# Fitting a minibinder to a Treponema hemerythrin-like protein

A surface that mixes oily side chains with charged ones poses a chemical problem: a binder must shield the nonpolar parts from water without burying charges that have no partner. Our target, a hemerythrin-like metal-binding domain-containing protein from Treponema, presents such a surface, with leucines and aromatic rings set among lysines, arginines and acids on a mostly helical site.

Target sequence: MAEETKDTGEVNTGWVCWDKKLELGIPRIDSQHRKLVAMCNELHEALINRQKRSKGEWLVTVGDVLRQAVNYTQTHFADEEKLMKACGFSGYEAHKQRHKEFVHTITQVLIGFDEMTLTLGFDFADYLRDWILSHIAYEDKQYCPVMRSFYHALQEYSRRQHEASNTAMEPTQ

The starting binder has 64 residues and three helices: QITDENLTKSEARRIVRELIRMAREEPGSPPGRTILSFAARNSVDFLADLLLIFGGMDPEKADQ

This is the structural model for those sequences.
């Protein structure tokens, strides 16, 4: 831990940085995506800090990150699948299949976890990073236009209802 | 309290029903067509879930 503040190269950057280009404009989904990126960084930190822990402590730490990733990913994918289904997105089934395959891959790593090595850990961290960034940057953007239209219509009619119904509802200023 | 960020599911359902009613009165408008298109594909309960995802001020967007 203290060595991270020194002149080693490991202190220079976060492994995966949040980039504004990853934002979809759907606040709940964007928050979930930031959390997934944070999980990539937590895994990487646990791997580069292998020497600071006994093997048993290290396995507990990495295992905890992986279990959190499986649980959170399932919640996140369920929300995305609701959005895609609601809008009739033509790519829904293919997108859902890629979600299913990713969850399966993470789960298989967790099932075989007692045999985790640094080499396998870094290989998986690379897979996780690449999958998540590609998924966010390219695949998830495909459903955004329809959802933006729904959100805009929702805001417009909410404003009209407020103005037409009464003044008991406080306007935004 | 439509502007409250902590809508309940019951409140979201009432809002969705009213939005559908208003859209039926102006079905040719761009907002009306959009709401009716979603209503044709989805139950009120499902649209209420979407409203909760998008609706109000998303807490982390507004104040972070």

All structures and effects on binding described here are computed, and none has been tested by experiment. Each candidate adds mutations to the template, the best design so far, and is judged against it.

## Helix 3 and the neighboring helices

The first candidate changes L to Y at positions 47 and 50, both in binder helix 3. For this variant, predicted binding to the target deteriorates. In the template, binder L47 grazes target F150, while L50 rests against target L83, A86 and F150. With the tyrosines, the binder cannot be placed reliably. Their larger rings and polar hydroxyls may suit this nonpolar patch poorly, though either mutation could be responsible.

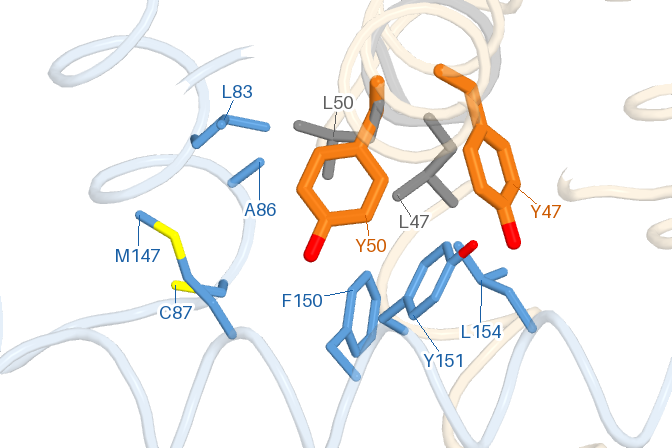
L to Y at positions 47 and 50, with old side chains in gray, new ones in orange, and target residues including L83, A86 and F150 in blue. These views use one predicted model apiece and draw its polar contacts as dashes; the text counts only contacts that most of the models share.

Adding M to N at position 22 and I to V at position 53 is expected to make binding weaker. Binder M22, in helix 1, lies along target Y157, R160 and Q161, and I53, in helix 3, meets target R28. The candidate has no dependable bound structure, but both replacements are shorter, so lost nonpolar contact is a reasonable guess.

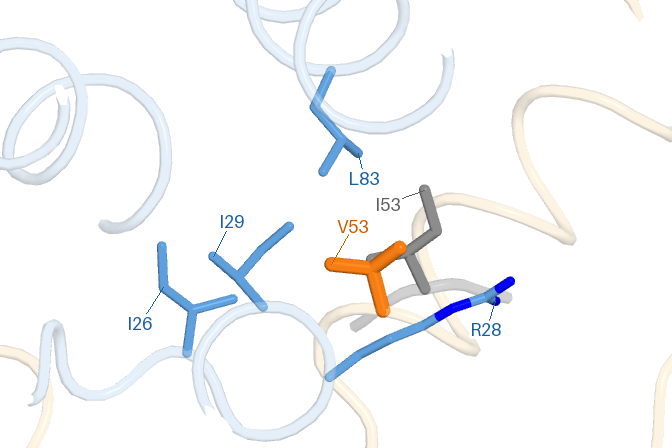
I to V at position 53, beside target I26, R28, I29 and L83.

As for F to L at position 54 with A to K at position 62, the binder ends up binding better in the prediction. Binder F54, in helix 3, contacts target I26, M147, F150 and Y151, and leucine keeps all but I26. Nearby, binder D49 gains a salt bridge to target K82, which binder I53 now also touches. Loop position 62 makes no lasting contact before or after. The smaller leucine may let helix 3 settle more comfortably, although the pair does not isolate its effect. Both mutations enter the template.

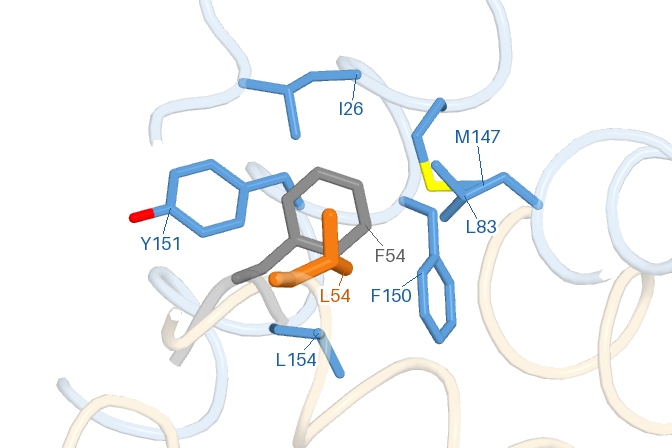
F to L at position 54, among target I26, M147, F150 and Y151.

## Helix 2 and the nonpolar center

If we introduce F to I at position 38 and I to E at position 53, we see much looser predicted binding. Binder F38 reaches from helix 2 to target A86, C87, V146, M147 and F150, bridging two stretches of helix. Binder I53 now lies against target D79, K82 and L83. The new contacts cannot be established. Isoleucine may fail to span the space the ring fills, and glutamate may be repelled by target D79.

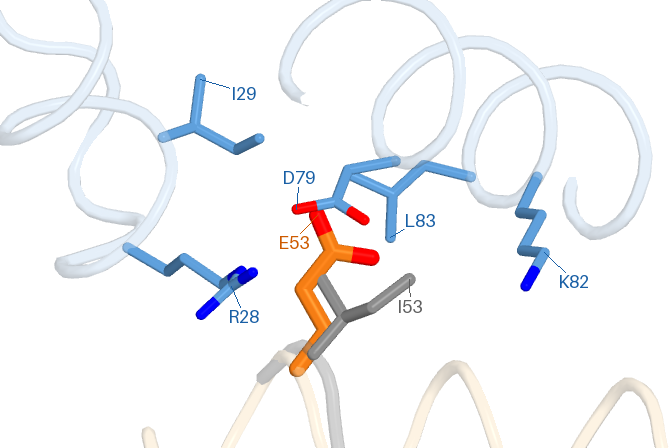
I to E at position 53, overlaid on the template's pose near target R28, D79, K82 and L83.

For the variant with Q to R at position 1 and F to R at position 38, predicted binding deteriorates sharply. Binder Q1, at the tip of the chain, only brushes target H162, whereas F38 occupies the nonpolar center. No trustworthy pose emerges, but burying arginine's charge there would plausibly be costly. Both candidates that replace F38 fare very badly, which suggests that the ring matters, though each carries another mutation.

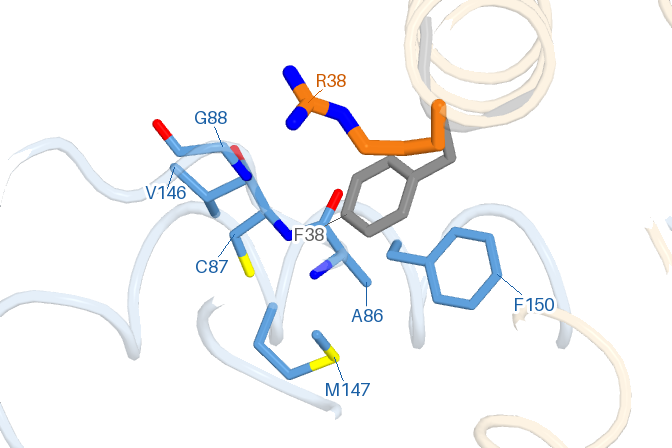
F to R at position 38, overlaid on the template's pose among target A86, C87, V146, M147 and F150.

## The rim and adjoining helical faces

Changing A to M at position 23 and E to D at position 26 should make binding weaker, according to the prediction. Binder A23, in helix 1, sits against target Y157, and E26, in the following loop, forms a salt bridge with target R160. The candidate's placement is uncertain. Methionine may crowd the tyrosine, while aspartate keeps the charge but has less reach.

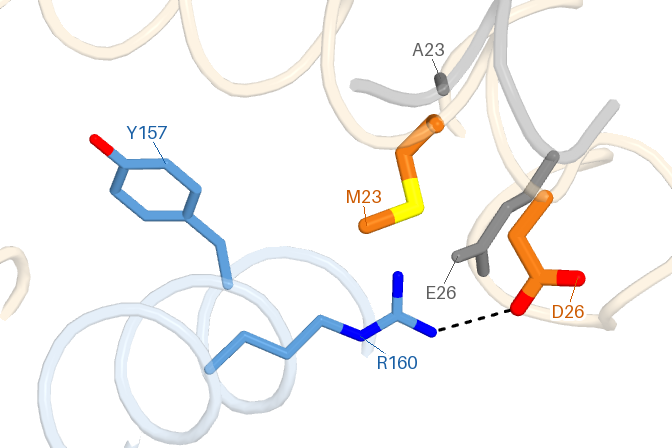
A to M at position 23 and E to D at position 26, beside target Y157 and R160.

With P to I at position 31 and L to E at position 54, the binder ends up with far worse predicted binding. Binder P31, early in helix 2, touches target A153, E156 and Y157, and L54 covers target M147, F150 and Y151. Neither replacement can be located with confidence. Stripping water from a carboxylate to put it on that nonpolar surface is a likely penalty, and losing proline's rigidity could add to it.

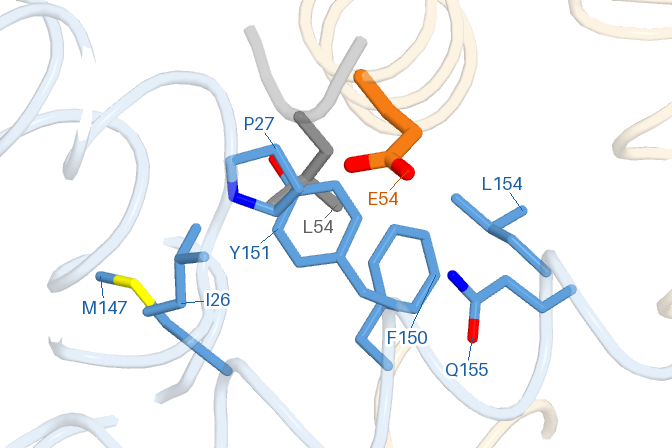
L to E at position 54, near target I26, M147, F150 and Y151.

If we introduce N to D at position 42 and D to L at position 58, both in loops, modeled binding loosens. Binder N42 touches target A86 and hydrogen-bonds to its backbone, while D58 skims target R28. Neither new residue holds a contact, and binder G32 and I35 lose their links to target Y157. Aspartate lacks asparagine's amide hydrogens, which could explain the missing bond to target A86.

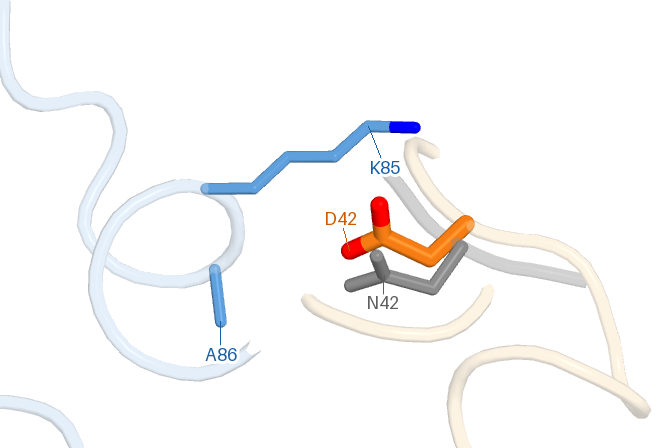
N to D at position 42, next to target K85 and A86.

For the candidate with I to K at position 2 and E to Q at position 26, binding is predicted to decline. Binder I2, in the N-terminal loop, leans on target L154 and S158, but lysine finds no stable partner. At position 26, neutral glutamine reduces the salt bridge with target R160 to a glancing touch. Binder I35 also leaves target F150. Any of these losses could contribute.

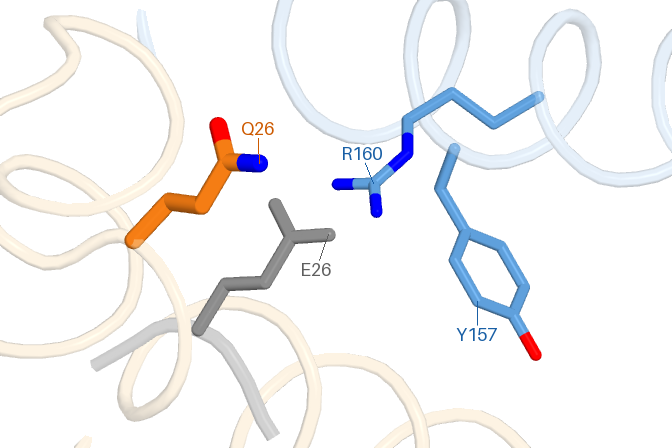
E to Q at position 26, with target Y157 and R160.

Adding S to T at position 29 and L to F at position 50 is expected to make binding much weaker. Binder S29, in the loop before helix 2, has only light contact with target Y157 in this template. Binder L50 is surrounded by target K82, L83, A86 and F150. The bound arrangement is unresolved, but, as with tyrosine, a rigid ring at position 50 may be too bulky.

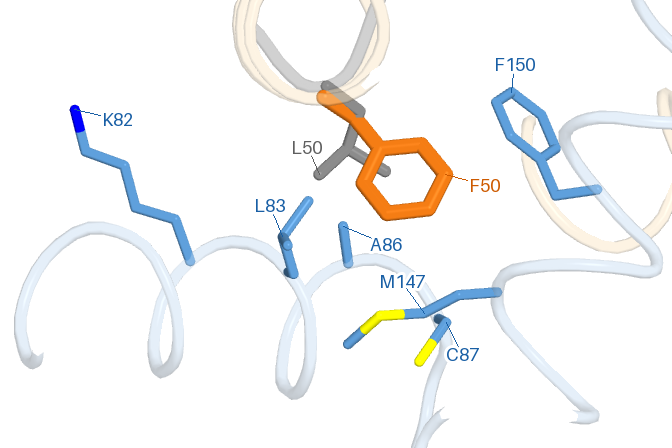
L to F at position 50, among target K82, L83, A86 and F150.

## The N-terminal loop and helix 1

As for I to Y at position 2 with S to I at position 29, the modeled binder ends up binding worse. Tyrosine gives up the contact of binder I2 with target L154 and only grazes S158. Position 29 trades a faint contact with target Y157 for one with R160. Binder L54 gains target L83, but binder F38 loses target M147. The larger side chains seem to bring no useful packing of their own.

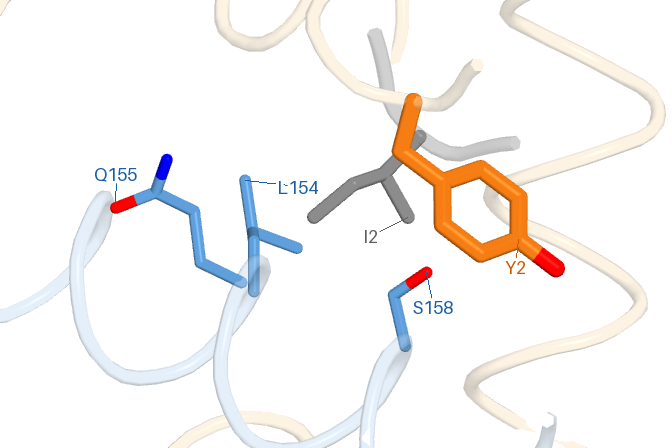
I to Y at position 2, alongside target L154, Q155 and S158.

If we introduce D to F at position 4 and M to I at position 22, we see much tighter predicted binding. Binder D4 has no settled contact, whereas phenylalanine lies across target Y151, L154, Q155 and S158. The backbones of binder I2 and T3 gain hydrogen bonds to target Q155 and Y151, respectively, suggesting that the ring anchors the loop as it covers nonpolar surface.

Binder I22 touches target Y157 and Q161 just as methionine does, and nearby binder E18 gains a hydrogen bond to Q161. Binder G32 loses its bond to target Y157, and I35 its contact with target F150. The contacts point toward F4 as the larger contributor, but the mutations arrive together, and both join the template.

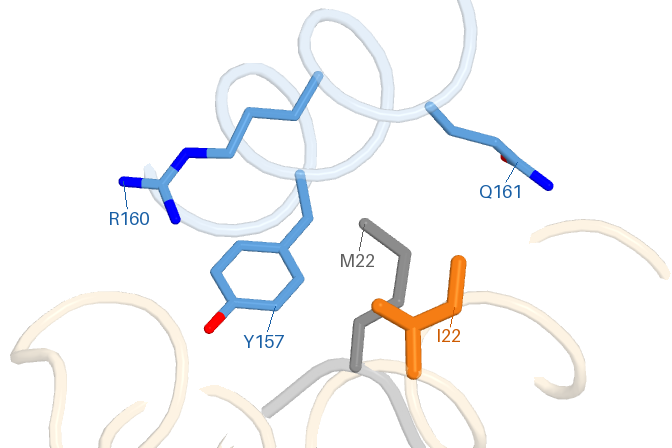
M to I at position 22, beside target Y157, R160 and Q161.

## Position 50 and the C-terminal loop

For the variant with N to S at position 42 and L to H at position 50, predicted binding falls steeply. Binder N42 now only brushes target A86, while L50 sits against target K82, L83 and A86. No reliable complex is obtained. Histidine is both a ring and polar, so it may share the difficulty of the other aromatic residues at position 50.

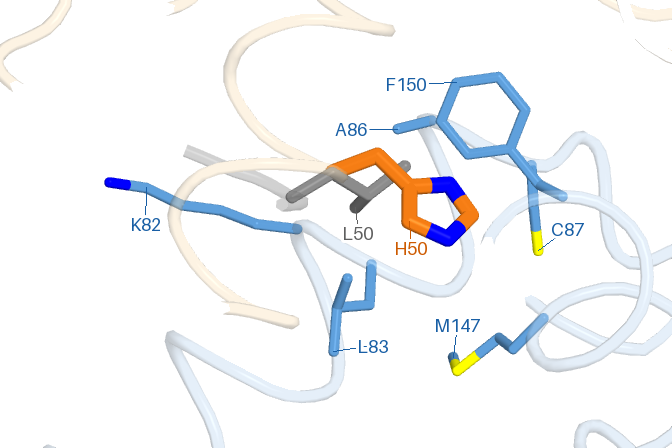
L to H at position 50, near target K82, L83, A86 and F150.

Adding L to I at position 50 and M to P at position 57 should leave predicted binding about the same. Isoleucine keeps leucine's contacts and adds target M147 and F150. Binder M57, in the C-terminal loop, engages target I26, M147, R148 and Y151, but proline merely skims target R28.

The binder also shifts. Its E5 gains a salt bridge to target R28, its I35 regains target F150, and the backbone bond of its I2 moves from target Q155 to S158. Meanwhile, binder T3 and F4 let go of target Y151. Gains and losses appear to cancel, and the template stays as it is.

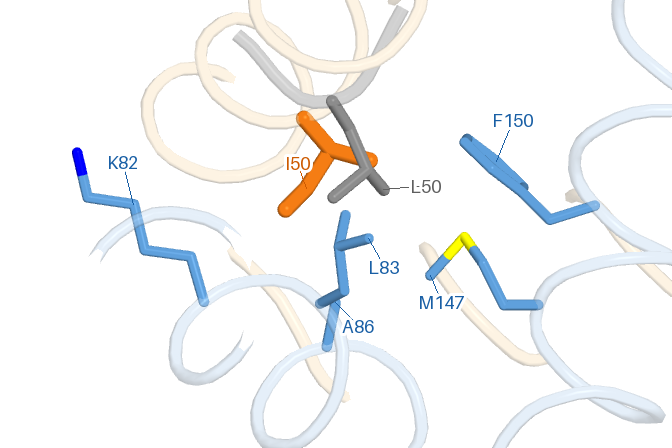
L to I at position 50, with target K82, L83, A86, M147 and F150.

With P to H at position 31 and L to V at position 50, the binder ends up with better predicted binding. Histidine retains proline's contacts with target A153, E156 and Y157 and extends to H152. Valine only lightly touches target K82, L83, A86, M147 and F150. Binder L47 takes up contact with target F150 as L54 loses it, and the backbone of binder M57 gains a hydrogen bond to target Y151. Histidine's broader surface may help, or the smaller valine may let its neighbors settle. Both mutations are carried forward.

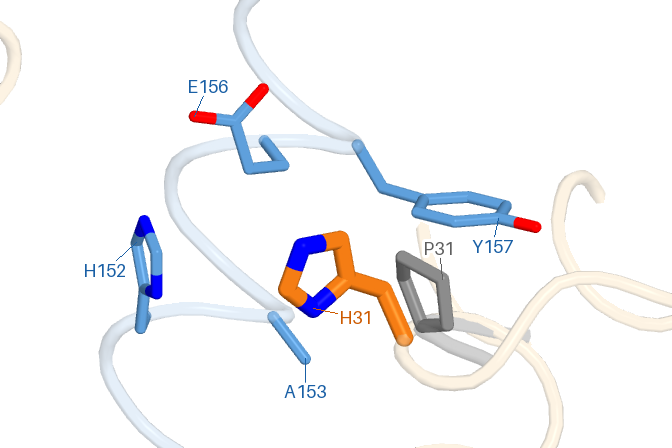
P to H at position 31, beside target H152, A153, E156 and Y157.

If we introduce I to M at position 22 and M to N at position 57, we see looser computed binding. The restored methionine keeps the contacts with target Y157 and Q161. Asparagine, however, loses the hold of binder M57 on target I26, M147, R148 and Y151, backbone bond included, and binder T3 also loses its bond to Y151. Contacts around helix 1 change in both directions, with binder E26 regaining its salt bridge to target R160 and L19 leaving target S158. Removing the long nonpolar side chain at position 57 seems the likelier cause, and neither mutation is kept.

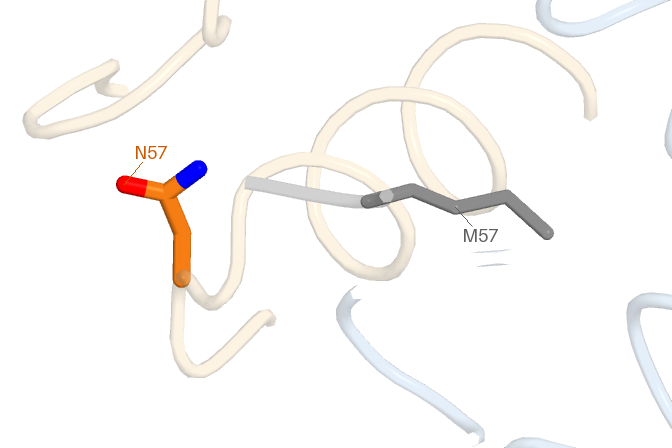
M to N at position 57, with the template overlaid on the candidate's pose and no target residue near enough to draw.

## The whole interface

The best design combines D to F at position 4, M to I at 22, P to H at 31, L to V at 50, F to L at 54 and A to K at 62. It is predicted to bind far better than the starting binder, and its interface is modeled with confidence.

Its sequence is: QITFENLTKSEARRIVRELIRIAREEPGSPHGRTILSFAARNSVDFLADVLLILGGMDPEKKDQ

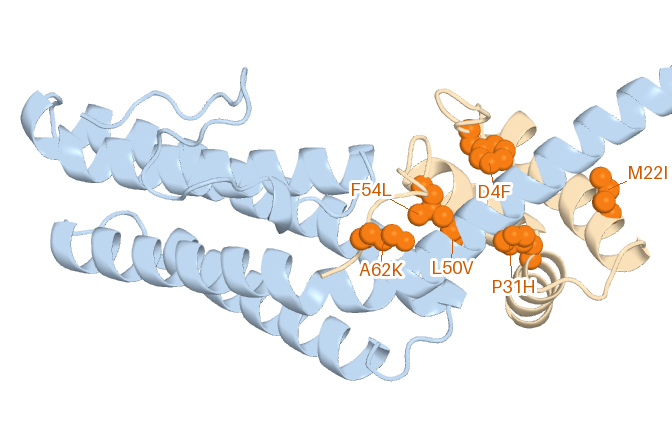
The final complex, with the target in pale blue, the binder in pale orange and side chains that differ from the start as orange spheres.

The predictions favor a nonpolar center of carefully sized side chains. Binder F38 supplies a ring between target A86 and F150, while helix 3 does best with aliphatic residues at positions 47, 50, 53 and 54. Toward the edges, they favor broad coverage: an aromatic F4 and an aliphatic I2 along the target helix bearing Y151 and S158, I22 and H31 around target Y157, and a long nonpolar M57 beside target M147. Polar links complete the modeled interface, including binder N42 to the backbone of target A86, and salt bridges from binder D49 and D63 to target K82 and R148.

The predictions disfavor rings at position 50, charges at positions 38, 53 and 54, short polar replacements at 22 and 57, and the changes tried at binder I2, E26 and N42. Because every candidate pairs its mutations, these preferences are inferences, firmest where different candidates agree, as at positions 38 and 50.